# Minibinder variants against PhnH

The target is alpha-D-ribose 1-methylphosphonate 5-triphosphate synthase subunit PhnH, from Actinomycetes.

Target sequence: MTVTAVQGIGVHVRAVTPTAAQAQADFRALLNVLSRPGVLDVVGRGEGPGHGEGRGESRGEGPVALAVAAGLADVEVPTAVLTAPGDEHWARALHLGTSAPPAPPERARMVVALRPPAAAEIAGLTRGDAMHPELGTRLVVAVDGLGQDSGNVPGAVVLTLSGPGVPGTRRLCVTGLPRDVFEALAAANAGFPAGVDTFLVAQDGTVAGLPRSTRIEIENGDH

Starting binder: MILILRFRNKITGEPEELRFETEEPTMEKLSEFPDMIIANSNKFGAETKFEFWDLVLEMLLHVQ

Here is the predicted structure of the unmutated complex.
Amino acid sequence: MTVTAVQGIGVHVRAVTPTAAQAQADFRALLNVLSRPGVLDVVGRGEGPGHGEGRGESRGEGPVALAVAAGLADVEVPTAVLTAPGDEHWARALHLGTSAPPAPPERARMVVALRPPAAAEIAGLTRGDAMHPELGTRLVVAVDGLGQDSGNVPGAVVLTLSGPGVPGTRRLCVTGLPRDVFEALAAANAGFPAGVDTFLVAQDGTVAGLPRSTRIEIENGDH
Amino acid sequence: MILILRFRNKITGEPEELRFETEEPTMEKLSEFPDMIIANSNKFGAETKFEFWDLVLEMLLHVQ
Repeated sequence: MTVTAVQGIGVHVRAVTPTAAQAQADFRALLNVLSRPGVLDVVGRGEGPGHGEGRGESRGEGPVALAVAAGLADVEVPTAVLTAPGDEHWARALHLGTSAPPAPPERARMVVALRPPAAAEIAGLTRGDAMHPELGTRLVVAVDGLGQDSGNVPGAVVLTLSGPGVPGTRRLCVTGLPRDVFEALAAANAGFPAGVDTFLVAQDGTVAGLPRSTRIEIENGDH
Repeated sequence: MILILRFRNKITGEPEELRFETEEPTMEKLSEFPDMIIANSNKFGAETKFEFWDLVLEMLLHVQ
């Protein structure tokens, strides 16, 4: 017989709260991928003294994307967390652990999507304008996987990226998000310098950046 | 090229600047800017971290 314990909010807060050193290392990785759109880096790989644990998430840790966001958030950052039904405790854990004020996604400075955002949710994000581009939303999206050169990953959306920080073009393969998410991002960023800046974060800790300056072309399937 | 980040030091409460200067804004030279930011990150609140994102993106617009 397996006993299923109902975990309290304190366990969830601890699962998503990085140490200061981990938050610093994550921030370095995020800056790297922002400056080189489509390059992969690694977050959330803190190694504590331990035994028998697997990857970070297998030690009872929460969503890696949320832990990354927790390292960025505080009382000054109104934040929205988009959850699947039944996962609302992760939103509470972020807000309790960081003191970031909750906000609806269309008024948040940071939006963390723990499930694929709908195209309409992306279209509703604040993009700022030419006078105030800094008001554009920072979007952190959990994905199933990221790859750089594989066109053969089943179910992947394959992106061709260009623009500042990309020599020529760069290919990025994403699993766990439908193509209409990337269509919505491209549309949101069409009026540069207004736009949203996006980090894609896989549960294994792989991360990529899609800033508003990046042109995204979605590779079509066969006709 | 001169990139200037102005922020309030969360430890002291005082305004501060970080300056990054380069005559040639290559990707190799611009990669040093994140290291400088990381070295000062103990002084930053969350808004300052978002301003770094903006500054990195602006810096990339000037890469030749």

Every structure and binding outcome here comes from prediction, not measurement.

## 1. F52A

Problem: Binder Phe52, in helix 2, rests against target Phe27. Does the F52A variant outperform the starting design?

Solution: No, it is predicted to underperform badly, so Phe52 stays. No reliable pose emerges, suggesting that the ring supports the interface in this sequence.

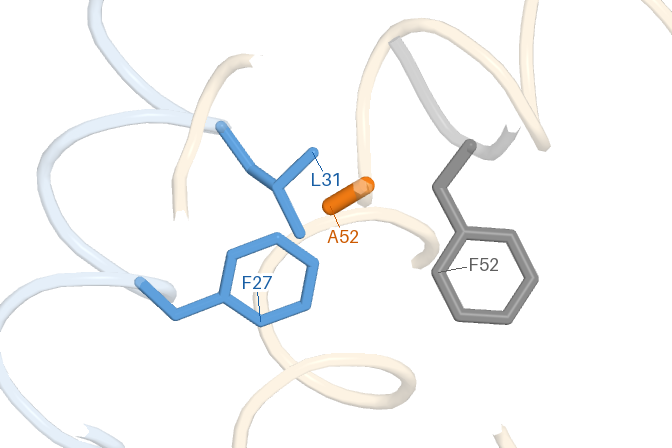
F52A overlaid on the earlier pose near target Phe27 and Leu31, with the old side chain gray, the new one orange and target residues blue. Here and below, any dashes link polar atoms that lie close in one sampled model; some don't hold up in repeat predictions, and the text doesn't count them.

## 2. I38A

Problem: Binder Ile38, in helix 1, touches target Gln24, Phe27 and Arg28. Does I38A reduce affinity?

Solution: No, predicted affinity increases, and this variant becomes the working design. Ala38 keeps the Arg28 contact and a backbone hydrogen bond to Gln24. Binder Ser41 and Phe44 now reach Phe27, perhaps because a smaller side chain lets the helix settle.

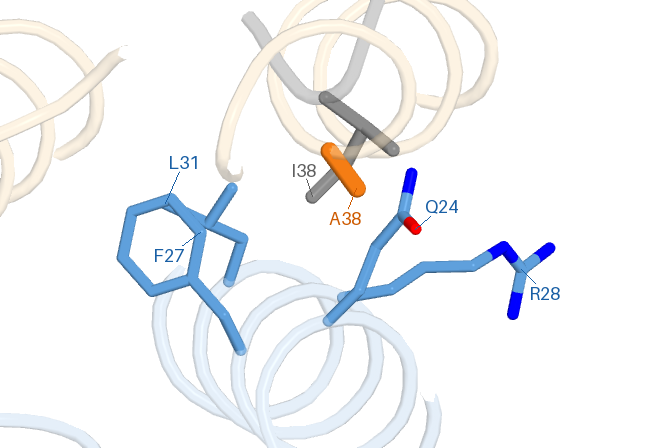
I38A beside target Gln24, Phe27 and Arg28.

## 3. A38L

Problem: Binder Ala38 meets target Gln24 and Arg28. Is the A38L version a better binder than the working design?

Solution: No, it is predicted to be poorer. Leu38 regains the packing that isoleucine had, while binder Ile37 loses target Phe27 and Leu31. Bulk here probably hinders neighboring residues.

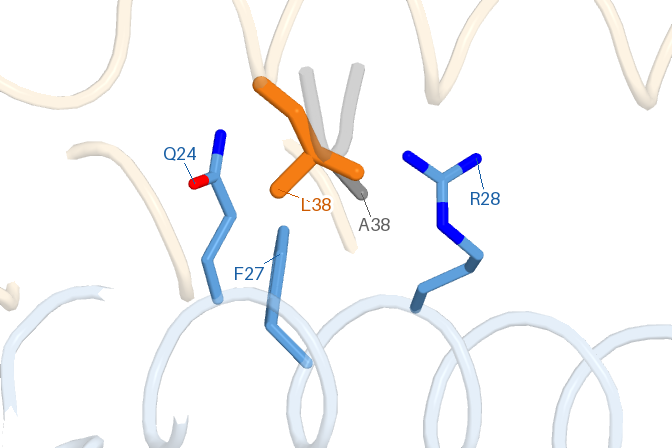
A38L beside target Gln24, Phe27 and Arg28.

## 4. F50Q

Problem: Binder Phe50, in helix 2, nestles among target Val77, Arg109, Met110 and Arg138. What does F50Q do to the interaction?

Solution: It greatly loosens the modelled interaction. Gln50 hydrogen-bonds to target Arg138 and the Leu72 backbone but loses Arg109 and Met110. The new bonds apparently cannot replace a flat ring's packing.

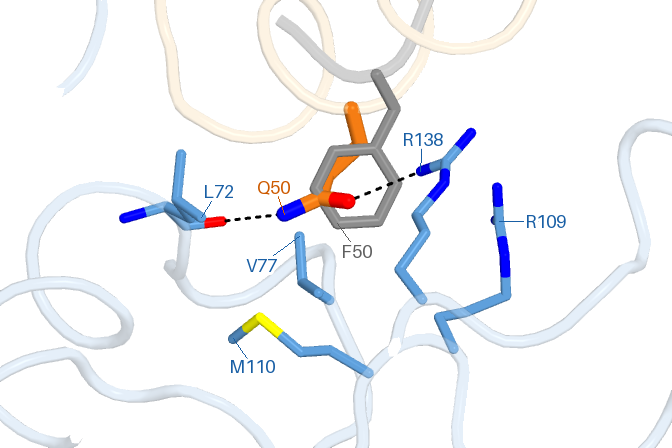
F50Q among target Leu72, Val77, Arg109, Met110 and Arg138.

## 5. I37K

Problem: Binder Ile37, in helix 1, lies against target Phe27 and Leu31. Will the target be bound less tightly after I37K?

Solution: Yes, far less tightly in the prediction, with no dependable pose. Burying a charge against this hydrophobic patch is probably costly.

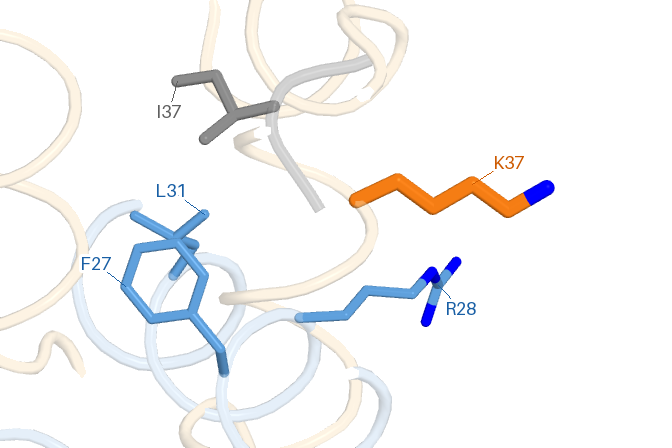
I37K overlaid on the earlier pose near target Phe27, Arg28 and Leu31.

## 6. S41L

Problem: Binder Ser41, in helix 1, touches target Phe27. How does S41L affect complex formation?

Solution: Complex formation is predicted to be strongly disfavored, and the binder's placement becomes uncertain. Leucine's branched, nonpolar side chain may fit poorly where a small polar one sat.

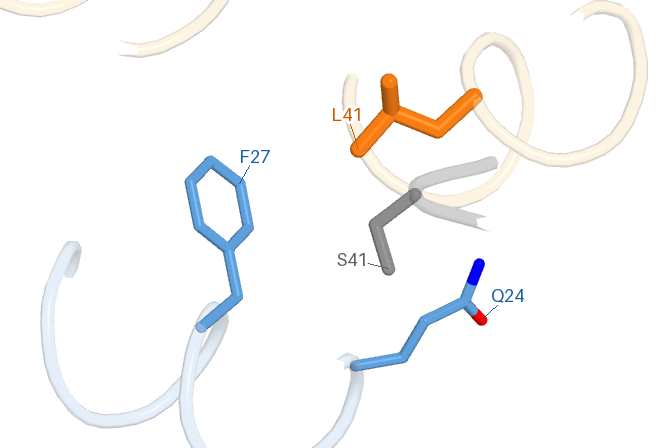
S41L beside target Gln24 and Phe27.

## 7. W53Y

Problem: Binder Trp53, in helix 2, contacts target Leu34, Leu72, Arg138 and Phe199. Does W53Y outperform the working design?

Solution: No, it is predicted to underperform. Tyr53 gains target Phe27 and Leu31 but loses Arg138. Its hydroxyl may be poorly suited to these largely nonpolar surroundings.

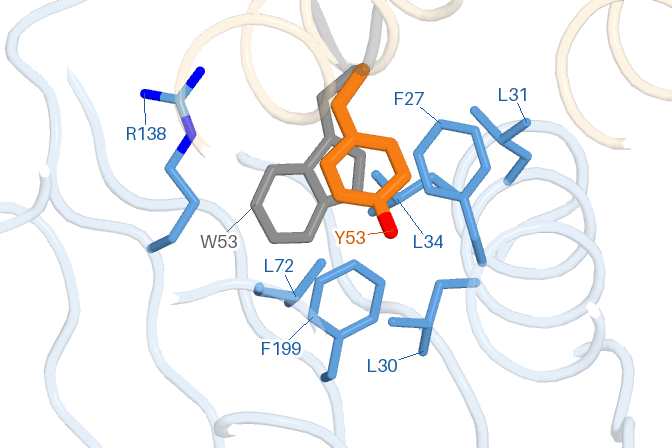
W53Y among target Phe27, Leu31, Leu34, Leu72, Arg138 and Phe199.

## 8. A39G

Problem: Binder Ala39, in helix 1, makes a backbone hydrogen bond to target Gln24. Does A39G reduce affinity?

Solution: Yes, computed affinity decreases. The bond survives, so the contacts offer little explanation. Glycine's flexibility may destabilize the helix.

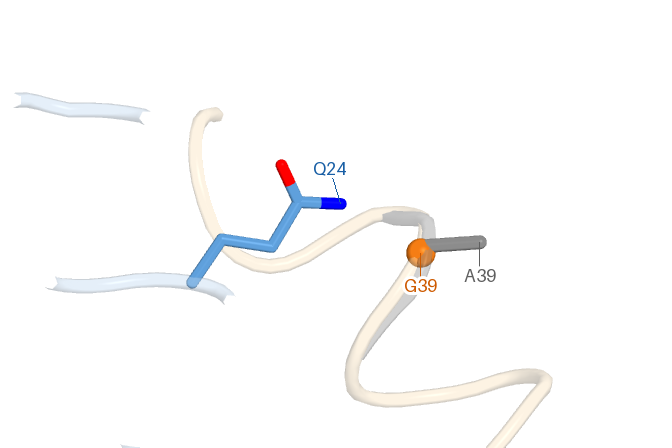
A39G beside target Gln24.

## 9. F50E

Problem: Binder Phe50 sits against target Val77, Arg109, Met110 and Arg138. Does F50E make a better binder?

Solution: No, it is predicted to be much poorer and has no convincing pose. Despite the nearby arginines, a carboxylate seems a poor replacement for a ring in this partly hydrophobic pocket.

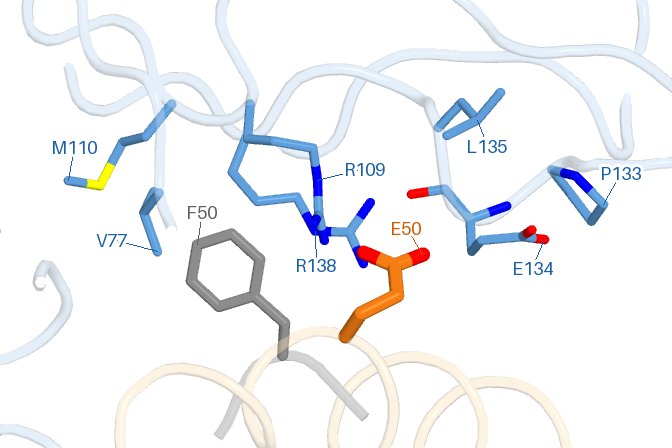
F50E overlaid on the earlier pose near target Val77, Arg109, Met110 and Arg138.

## 10. M27S, D35Q and A46R

Problem: Binder Met27 touches target Gly165, and binder Asp35 forms a salt bridge with target Arg28. Binder Ala46 meets the target loop at Ala73 and Asp74. What do M27S, D35Q and A46R together do to the interaction?

Solution: They loosen the predicted interaction severely, leaving no trustworthy pose. Losing the salt bridge or crowding the loop could contribute, but the effects cannot be separated.

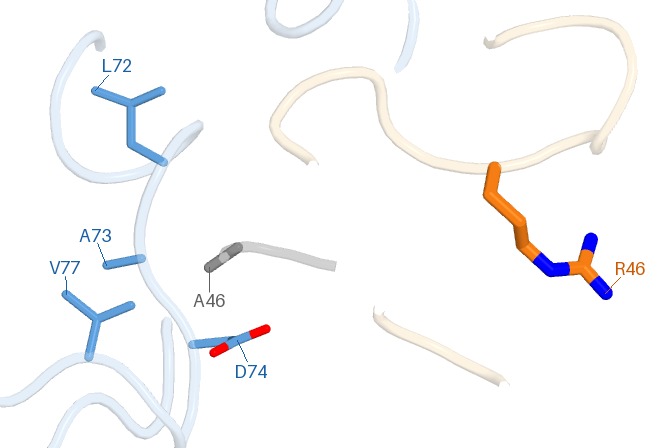
A46R overlaid on the earlier pose near target Leu72, Ala73, Asp74 and Val77.

## 11. W53I

Problem: Binder Trp53 spans target Leu34, Leu72, Arg138 and Phe199. Will the target be bound less tightly after W53I?

Solution: No, tighter binding is expected, and W53I joins the working design. Ile53 touches target Phe27 and Arg138, while binder Phe50 gains a backbone hydrogen bond to that arginine. A compact hydrophobic side chain may seat helix 2 better.

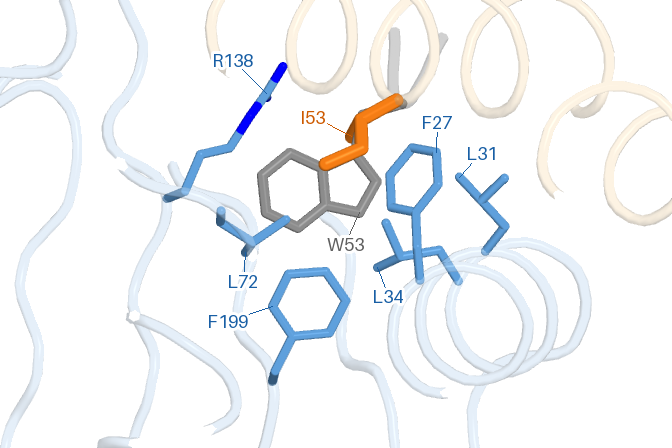
W53I among target Phe27, Leu34, Leu72, Arg138 and Phe199.

## 12. P34I, A39D and F52A

Problem: Binder Pro34 touches target Leu31, binder Ala39 bonds to target Gln24, and binder Phe52 only grazes target Phe27 and Leu31. How do P34I, A39D and F52A together affect complex formation?

Solution: It is predicted to be strongly favored, and all three substitutions are carried forward. Ile34 adds target Asn32, and Asp39 adds a salt bridge with target Arg28. Binder Met27 and Leu30 reach target Arg36 and Ser35, respectively, while Ala52 just brushes Phe27. No single substitution can take the credit. F52A, damaging earlier, may be tolerated because the ring had become marginal or because the other changes compensate.

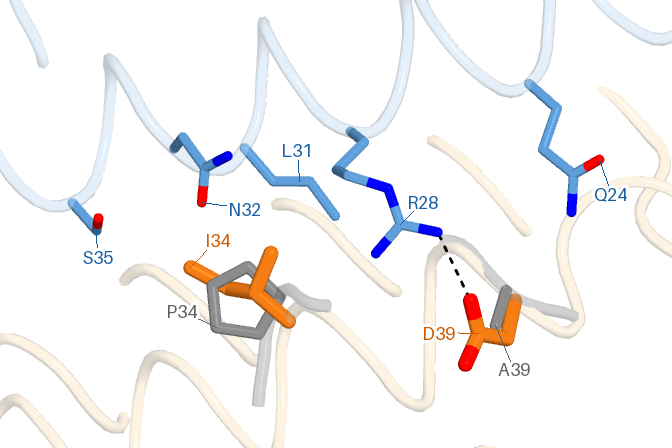
P34I and A39D beside target Gln24, Arg28, Leu31 and Asn32.

## 13. S41N

Problem: Binder Ser41 still contacts target Phe27. Does S41N outperform the working design?

Solution: No, they are predicted to perform alike, and serine stays. Asn41 touches target Gln24 and Phe27, while binder Asp39 loses its bond to Gln24. The contrast with leucine suggests that polarity matters here, beyond size alone.

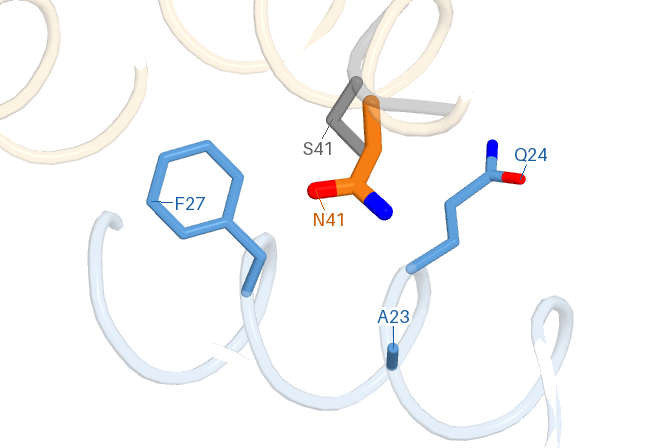
S41N beside target Ala23, Gln24 and Phe27.

## 14. F44L

Problem: Binder Phe44, in the loop between the helices, leans on target Phe27. Does F44L reduce affinity?

Solution: No, predicted affinity is about steady, and the working design is unchanged. Leu44 makes no lasting target contact, so the ring's contribution is probably minor.

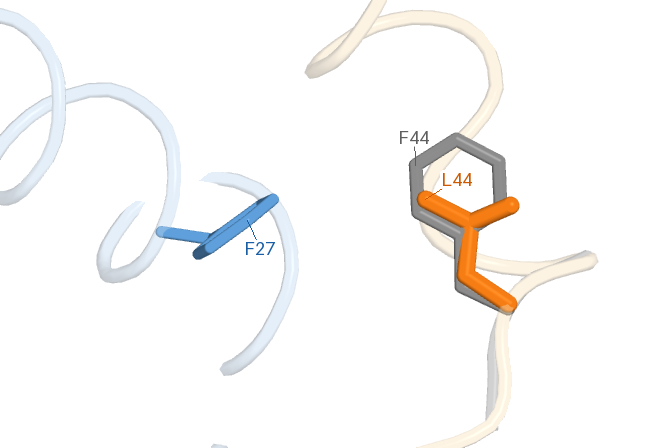
F44L beside target Phe27.

## 15. S31D, F50H and E51R

Problem: Binder Ser31 hydrogen-bonds to target Arg36. Binder Phe50 fills its pocket, and neighboring Glu51 has no stable target contact. Do S31D, F50H and E51R make a better binder?

Solution: No, the designs are on par in the prediction, and none is kept. Asp31 forms a salt bridge with Arg36, while Arg51 stays unengaged. His50 loses target Met110 but keeps the other pocket contacts and bonds to the target's Leu72 backbone. Its ring may stand in for phenylalanine, though the accompanying substitutions could mask a cost.

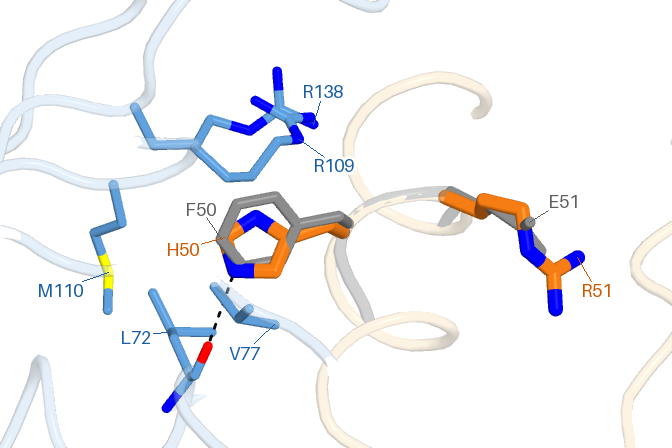
F50H and E51R with target Leu72, Val77, Arg109, Met110 and Arg138.

## 16. F50V, L57S and L60F

Problem: Along helix 2, binder Phe50 occupies its pocket, Leu57 touches target Leu34 and Pro211, and binder Leu60 touches target Ser35 and Pro164. Will binding be less tight after F50V, L57S and L60F?

Solution: Yes, it is expected to be far less tight. Val50 loses target Arg109 and Met110, Ser57 trades its packing for a hydrogen bond to target Asp197, and Phe60 adds Pro211. Lost hydrophobic packing is a plausible cause, but no substitution is isolated.

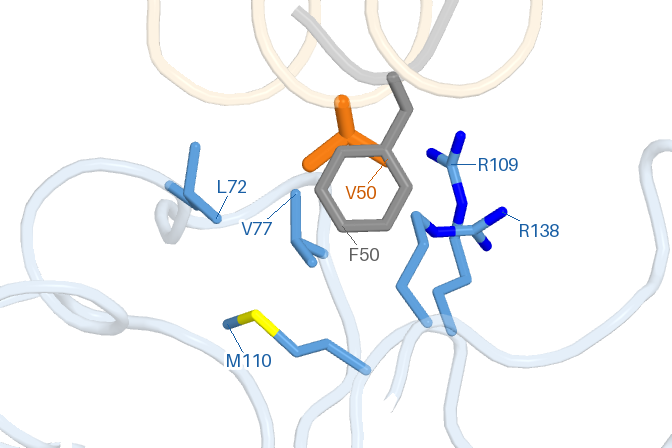
F50V among target Leu72, Val77, Arg109, Met110 and Arg138.

## 17. V56Y

Problem: Binder Val56, in helix 2, touches target Leu31. How does V56Y affect complex formation?

Solution: It is predicted to be strongly disfavored, so valine stays. Tyr56 keeps Leu31 and hydrogen-bonds to target Ser35, but binder Asp39 loses its bond to target Gln24. These contacts hardly explain so large a drop, though the bulky ring may shift the binder.

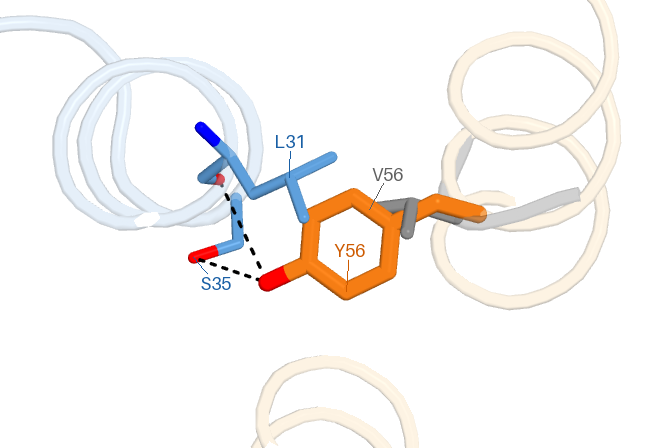
V56Y beside target Leu31 and Ser35.

## What this target wants

The best design carries P34I, I38A, A39D, F52A and W53I, and is predicted to bind far better than the start.

Final sequence: MILILRFRNKITGEPEELRFETEEPTMEKLSEFIDMIADNSNKFGAETKFEAIDLVLEMLLHVQ

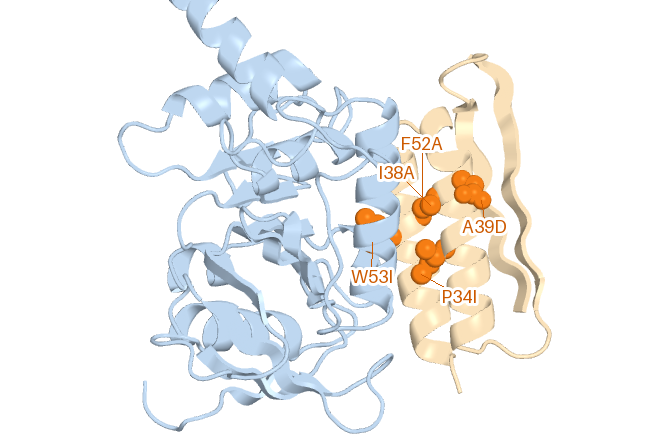
The final complex, with the target pale blue, the binder pale orange and side chains that differ from the start as orange spheres.

On binder helix 1, the predictions favor hydrophobic Ile37 against target Phe27 and Leu31, a small residue at 38, and serine or asparagine at 41. The best combination also places binder Ile34 against target Leu31, and binder Asp35 and Asp39 beside target Arg28.

On helix 2, they favor a ring at 50 among target Val77, Arg109, Met110 and Arg138, with compact hydrophobic residues at 53 and 56. Binder Leu57, Leu60 and Leu61 extend the modelled packing, and Asp54 pairs with target Arg138, though none is tested alone.

The predictions argue against lysine at binder position 37, bulk at 38, glycine at 39, leucine at 41, glutamine or glutamate at 50, and tyrosine at 53 or 56.